The binder covers a stretch of β-strands and adjoining loops on the C2 domain of Copine-A from Dictyostelium discoideum, a surface where hydrophobic side chains lie beside several lysines.

Target: KSGKHAGSMTVIAEEIKNTLQTIKFNLIGKKFDKKDLFGAGCDPYLIISRKVPSTNTFVKIYESQVQKGTLNPVFSGIEMKLEELCGGDMQREIKFEFYDWDRIGKHDYIGEFHTNAQELLQPNQAFNVIN

Starting nanobody: EVQLVESGGGVVQPGGSLRLSCAASGFTFSDYDMYWYRQAAGIERELIASIDQDGDTSYVDSVKGRFTISRDNSENTMYLQMNSLRAEDTGLYYCAALRFDDMNWVWLNPELYWGQGTLVTVSS

In silico complex, binder last:
Amino acid sequence: KSGKHAGSMTVIAEEIKNTLQTIKFNLIGKKFDKKDLFGAGCDPYLIISRKVPSTNTFVKIYESQVQKGTLNPVFSGIEMKLEELCGGDMQREIKFEFYDWDRIGKHDYIGEFHTNAQELLQPNQAFNVIN
Amino acid sequence: EVQLVESGGGVVQPGGSLRLSCAASGFTFSDYDMYWYRQAAGIERELIASIDQDGDTSYVDSVKGRFTISRDNSENTMYLQMNSLRAEDTGLYYCAALRFDDMNWVWLNPELYWGQGTLVTVSS
């Protein structure tokens, strides 16, 4: 049986006007982590981080609102300047992390994927959310 | 060919109700996730509700508790029951479909199929 399941996330990147150096994302997630056997779903939220090469660490550049009660989140209207996303380096590593929000403050990690700005500008990109 | 046709829009007073329908043809309806989007004048379309092929639903906060999405796979039709309508619900409502090709994948800019839209006007 296929027991290795992390959620999946569809990223929709719209570059409205490259001359304005702004990029807009829409993410469509599918069947996030089925480990939640008792709930109607999880309460996912997304953190996007950019890699700092000199320290090999990530700095957070975006955090979404929580999508309560769904395994199929849609994160719409993510918008930022291209420079914020990649710091002028289209190959800069960018991390998308997904968490299950908990009212009591113990937020569970769902999974992540890594990409770069060059990939995000391509249409129909698909990413596996790996735990 | 894939076709999505919305119907049920109209003019309604605040507090009123409407039921929208989206009739689908040209594909195996039960294999698709379905979505309702709305577009107010001068604004990009926004997702308001979704229902996946298993019947699991999701709503944006602004419509939660007032709108109910449902689907009838035997009739190849998705519905949006809209209650307690407000002036800010005025707009063009579109249905959209996403083909589910693979388990455990994430899409960037998937090719959504779109209907032509049905107009809902909430005014006194």
């Amino acid at each position: 049986k296929s027991g290795k399941h992390a959620g999946s996330m569809t990223v929709i990147a719209e570059e409205i006007k490259n001359t304005l150096q702004t990029i807009k994302f829409n993410l469509i997630g599918k069947k996030f982590d089925k480990k939640d056997l008792f709930g109607a779903g999880c309460d996912p939220y997304l953190i996007i981080s950019r890699k700092v090469p000199s320290t090999n660490t990530f700095v957070k550049i975006y955090e979404s609102q929580v999508q309560k009660g769904t395994l199929n989140p849609v994160f719409s209207g993510i918008e930022m300047k291209l420079e914020e996303l990649c710091g002028g380096d289209m190959q800069r590593e960018i991390k998308f992390e997904f968490y299950d929000w908990d009212r009591i403050g113990k937020h569970d990690y769902i999974g992540e994927f890594h990409t770069n700005a060059q990939e995000l500008l391509q249409p129909n990109q698909a990413f596996n959310v790996i735990n | 060919e894939v076709q999505l046709v919305e119907s049920g829009g109209g003019v309604v007073q605040p507090g009123g109700s409407l039921r929208l329908s989206c009739a689908a043809s040209g594909f195996t309806f039960s294999d698709y996730d379905m979505y309702w989007y709305r577009q107010a004048a001068g604004i990009e379309r926004e997702l308001i509700a979704s229902i996946d092929q298993d019947g699991d639903t999701s709503y944006v906060d602004s419509v939660k508790g007032r709108f109910t999405i449902s689907r009838d796979n035997s009739e190849n039709t998705m519905y949006l029951q809209m209650n307690s309508l407000r002036a800010e619900d005025t707009g063009l409502y579109y249905c959209a479909a996403l083909r589910f090709d693979d388990m455990n994948w994430v899409w960037l800019n998937p090719e959504l199929y779109w209907g032509q839209g049905t107009l809902v006007t909430v005014s006194s």

All structures and binding outcomes here come from computation, with nothing measured. Numbering is sequential along each chain and follows no antibody scheme. Mutations are always in the binder.

## Step 1: P110W

P110, in CDR3, rests against target I28. The short version for P110W: likely worse binding than the start. The variant cannot be placed reliably, and a bulky indole may not fit where the compact proline does.

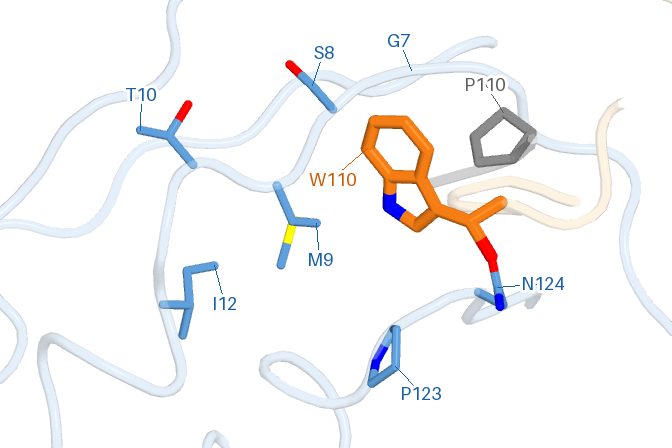
P110W near target M9, P123 and N124, with the old side chain gray, the new one orange and target residues blue. Throughout, dashed lines are the polar contacts of just the one model drawn; the text goes by what most predictions agree on, which may be fewer bonds.

## Step 2: D52L+V106E

D52, in CDR2, hydrogen-bonds to target N72. V106, in CDR3, touches target V129 and pairs backbones with F127. If D52L+V106E is introduced, binding is predicted to weaken greatly. No dependable pose emerges. Losing a polar contact or putting a charge among hydrophobic residues could each be responsible.

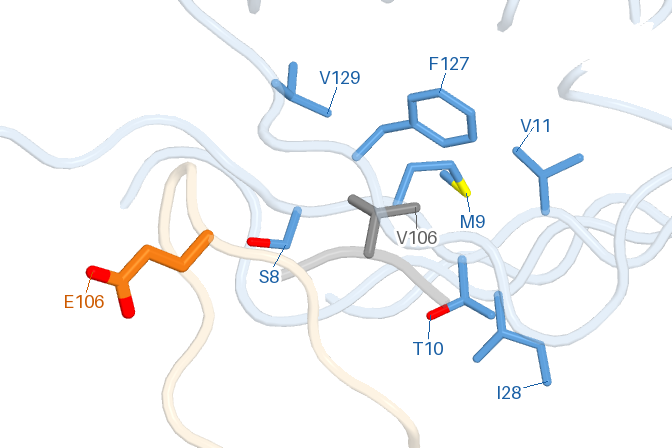
V106E, overlaid on the earlier pose, near target I28, F127 and V129.

## Step 3: S58H

S58, in CDR2, only grazes target T70. What S58H does to predicted binding is weaken it. The pose is uncertain, and so light a contact offers little explanation.

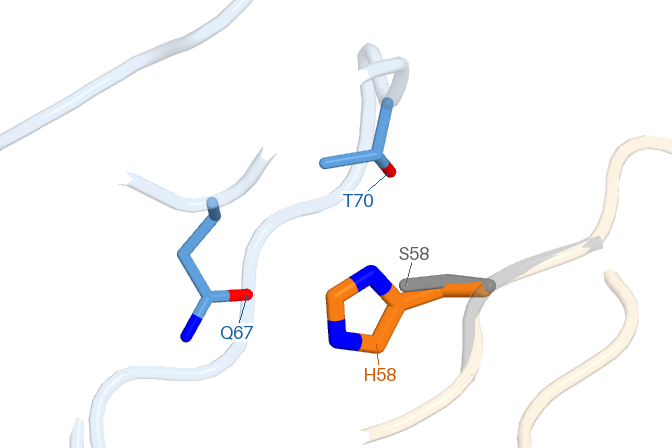
S58H, overlaid on the earlier pose, near target Q67 and T70.

## Step 4: W105M

W105, in CDR3, brushes target K30 and F127. Given W105M, the variant is expected to surpass the start in binding, and it becomes the running best. M105 makes a backbone hydrogen bond with target K30. Binder Q53 also gains a bond to K30, and binder F100 now reaches target I28 and G29. A slimmer, flexible side chain may let the loop settle closer.

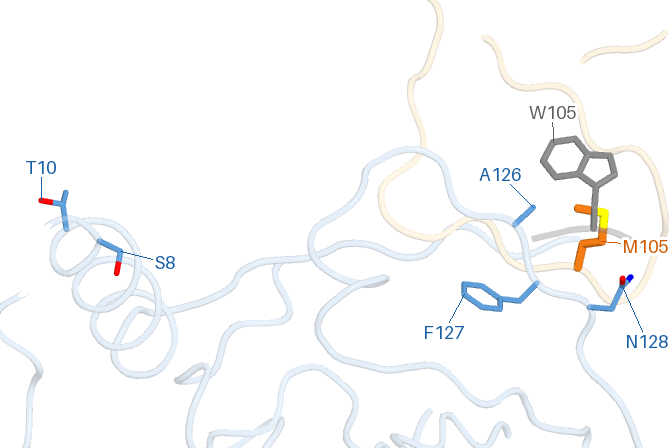
W105M near target A126, F127 and N128.

## Step 5: D33E

Binder D33, in CDR1, lies against target K30 and forms a salt bridge with it. The short version for D33E: likely much worse binding. There is no reliable pose to inspect. Since the charge is unchanged, side-chain length probably matters.

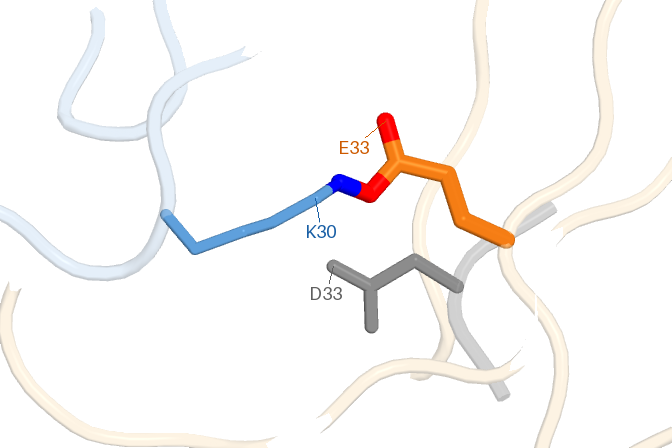
Binder D33E beside target K30.

## Step 6: N104R

N104, in CDR3, makes backbone hydrogen bonds with target K30, K31 and V129. It also touches target D33 and bonds to its backbone. If N104R is introduced, binding is expected to weaken. Arginine trades that network for packing against target F32 and V129 and a bond to the I110 backbone. It seems too long to preserve the original geometry.

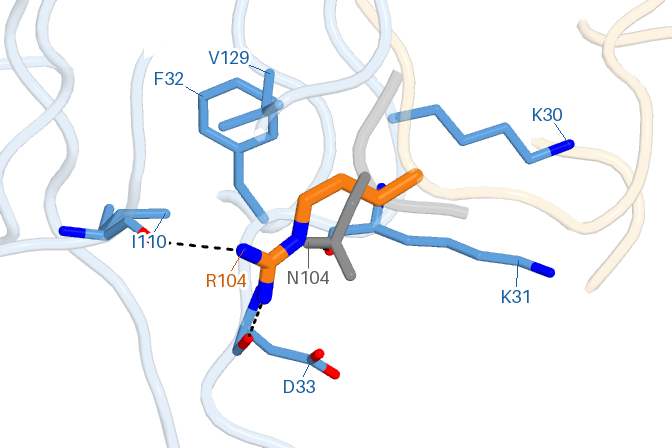
N104R among target K30 to D33, I110 and V129.

## Step 7: F100Y+M105L

F100, in CDR3, covers target I28, G29 and K30, while M105 pairs backbones with K30. What F100Y+M105L does to modelled binding is weaken it sharply. The complex is too uncertain to read, and this step cannot separate the added hydroxyl from the branched leucine.

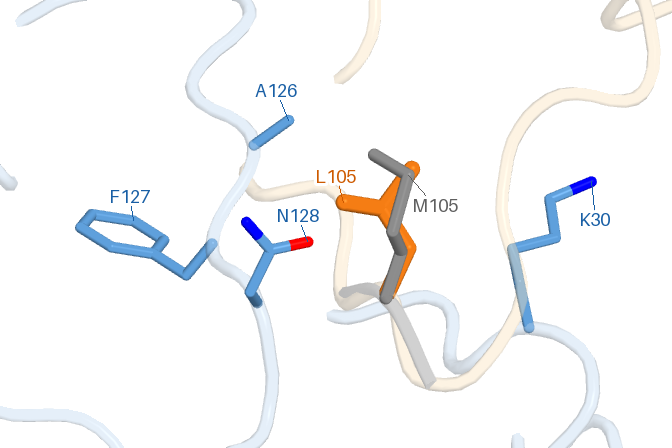
M105L near target K30, A126, F127 and N128.

## Step 8: N104Q

N104 ties the binder to target K30, K31, D33 and V129. Given N104Q, the variant is expected to fall short of the running best in binding. Glutamine bonds to target D33, I110 and V129 but loses the backbone bonds with K30 and K31. Binder Q53 and M103 also lose their contacts with those lysines. As with arginine, extra length probably shifts the loop.

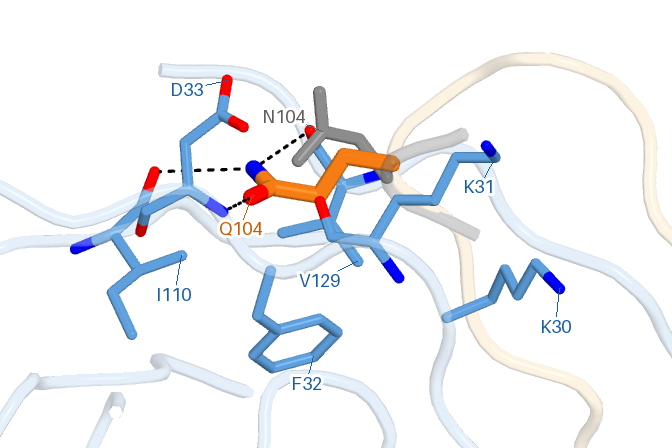
N104Q among target K30 to D33, I110 and V129.

## Step 9: M103D

M103, in CDR3, leans on target K31. The short version for M103D: likely better binding, so the mutation is carried forward. Aspartate keeps the same contact without a new salt bridge. A short acidic side chain may suit the positive surroundings, though the contacts do not establish this.

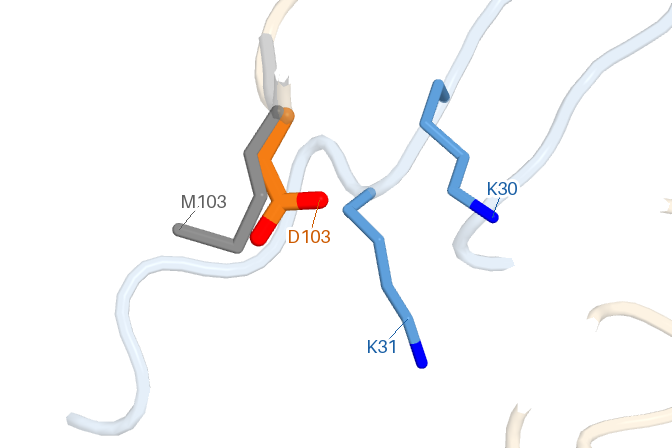
M103D beside target K30 and K31.

## Step 10: M105W

M105 meets target K30 through its backbone. If M105W restores the tryptophan, predicted binding weakens. The backbone bond survives, and the ring adds packing against target A126, F127 and N128. As step 4 suggests, bulk here may cost more than it returns.

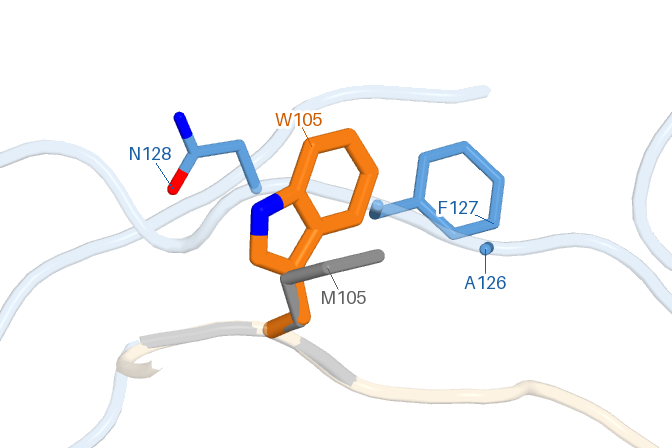
M105W near target A126, F127 and N128.

## Step 11: P110S

P110 still sits against target I28. What P110S does to computed binding is weaken it greatly, leaving no trustworthy pose. With both a large and a small replacement faring worse, proline's backbone restraint and compact nonpolar ring probably matter.

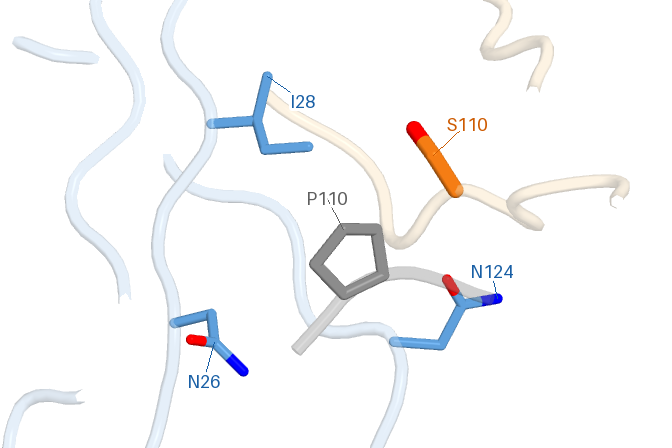
P110S, overlaid on the earlier pose, near target N26, I28 and N124.

## Step 12: M105L

M105, bonded to the target K30 backbone, now changes to leucine alone. Given M105L, the variant is expected to fall far short of the running best in binding. Leucine keeps the bond and touches target N128, so the contacts do not explain the drop. An unbranched chain may fit more easily. This mutation could account for step 7, leaving F100Y unresolved.

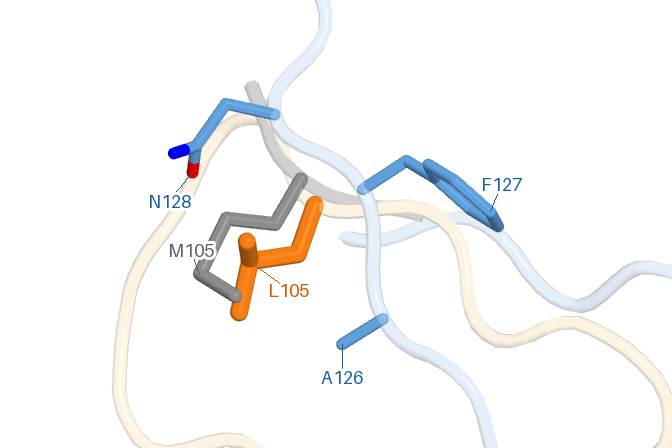
M105L near target A126, F127 and N128.

## Step 13: V106W

V106 nestles among target L27, F32, F98, F113 and V129 and pairs backbones with F127. The short version for V106W: likely far worse binding. Tryptophan spreads to target I28, G29, P73 and F75 but leaves F113, while binder D103 loses target K31. The ring probably overfills the pocket.

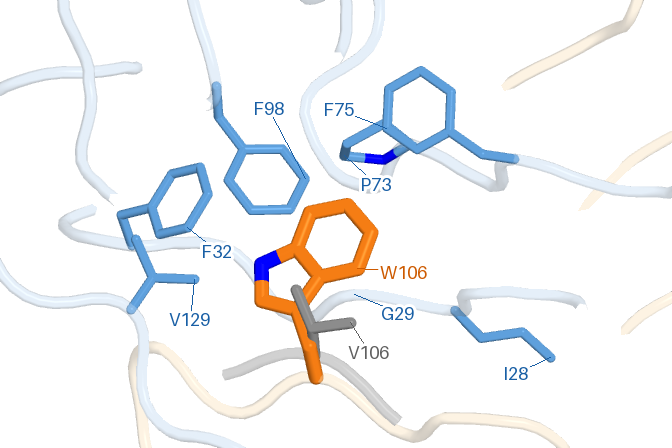
V106W among target F32, P73, F75, F98 and V129.

## Step 14: W107L

W107, in CDR3, pairs backbones with target I28 and lies across N124, Q125 and A126. If W107L is introduced, binding is predicted to improve, giving a new running best. Leucine keeps only the I28 bond and the A126 contact. Binder N104 and E111 gain hydrogen bonds to target V129 and N124 respectively, although some packing on I28 and V129 disappears. Less bulk may let neighboring residues align better.

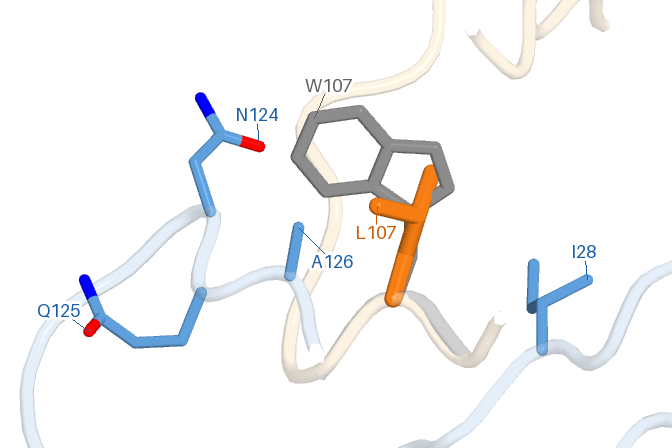
W107L near target I28, N124, Q125 and A126.

## Step 15: D103E

D103 touches target K31. What D103E does to predicted binding is weaken it severely. Glutamate keeps that contact, but binder D33 loses its packing and Q53 its bond with target K30. At target I28, binder Y35 and L47 replace L98. Reach seems to matter beyond charge, with the longer acid perhaps shifting the binder.

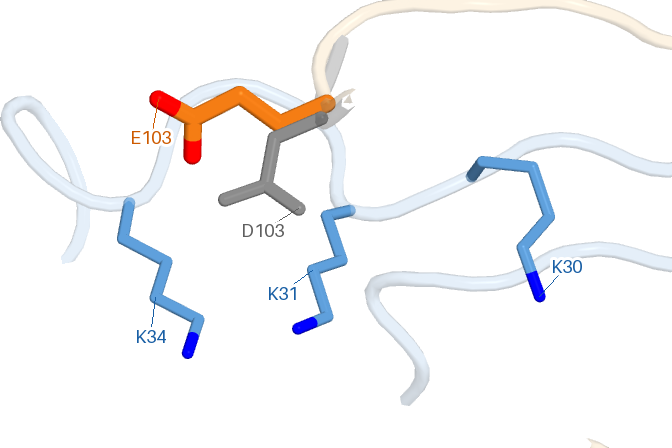
D103E near target K30, K31 and K34.

## Step 16: L107K+L108V

L107 contacts target I28 and A126. Its CDR3 neighbor L108 packs against target F25, L27, L120, Q125 and F127, with backbone bonds to N124 and Q125. Given L107K+L108V, the variant is expected to surpass the running best in binding, and both mutations are kept.

K107 preserves leucine's contacts. V108 retains the hydrophobic partners and the Q125 bond, but both it and binder N109 lose their bonds to target N124. Binder M105 and V106 gain packing on target A126 and V129 respectively. Valine's preference for strands may help, though neither mutation can be credited alone.

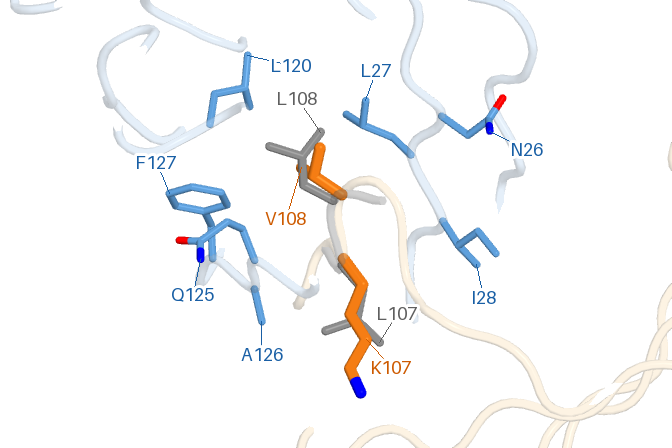
L107K+L108V near target L27, I28, L120, A126 and F127.

## Step 17: D52W

D52 forms a salt bridge with target K31 and a hydrogen bond with N72. The short version for D52W: likely worse binding. Tryptophan loses both and lies against target N72 and V74, while binder N109 regains its bond to target N124. These gains apparently do not replace the acid's polar contacts.

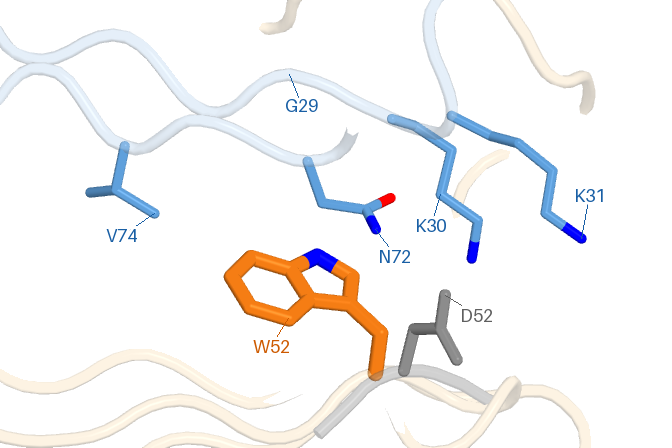
D52W near target K31, N72 and V74.

## What the target wants

The best design of the series carries M103D+W105M+W107K+L108V. It is predicted to bind far better than the start, with a confidently modelled interface.

Final nanobody: EVQLVESGGGVVQPGGSLRLSCAASGFTFSDYDMYWYRQAAGIERELIASIDQDGDTSYVDSVKGRFTISRDNSENTMYLQMNSLRAEDTGLYYCAALRFDDDNMVKVNPELYWGQGTLVTVSS

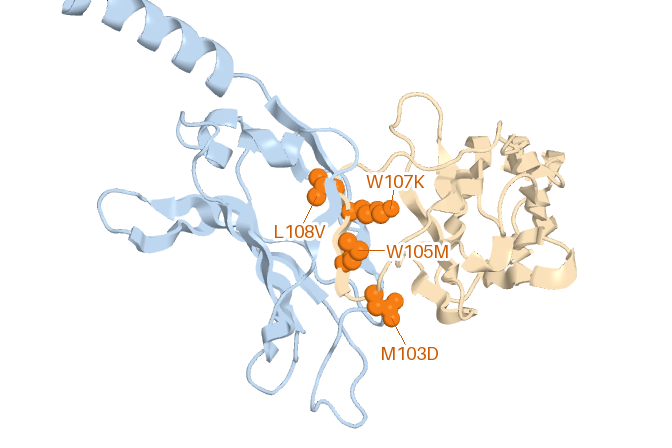
The final complex, with the target pale blue, the binder pale orange and side chains that differ from the start as orange spheres.

The predictions favor a CDR3 whose residues 104 to 109 pair backbones with two target segments, N26 to K31 and Q125 to V129. Compact hydrophobic side chains at binder positions 106 and 108 fill the pockets around target L27, with valine at both in the best design. Asparagine is favored at 104, flexible methionine at 105 and proline at 110, while 107 does better with something smaller than tryptophan.

Around this core, the models favor acids facing lysines. Binder D33 meets target K30, binder D52, D54, D56 and D103 surround target K31, and framework E44 meets target K24.

The predictions argue against lengthening binder D33, D103 or N104, against leucine at 105 or histidine at 58, and against tryptophan at 52, 105, 106 or 110, even where it touches more of the target.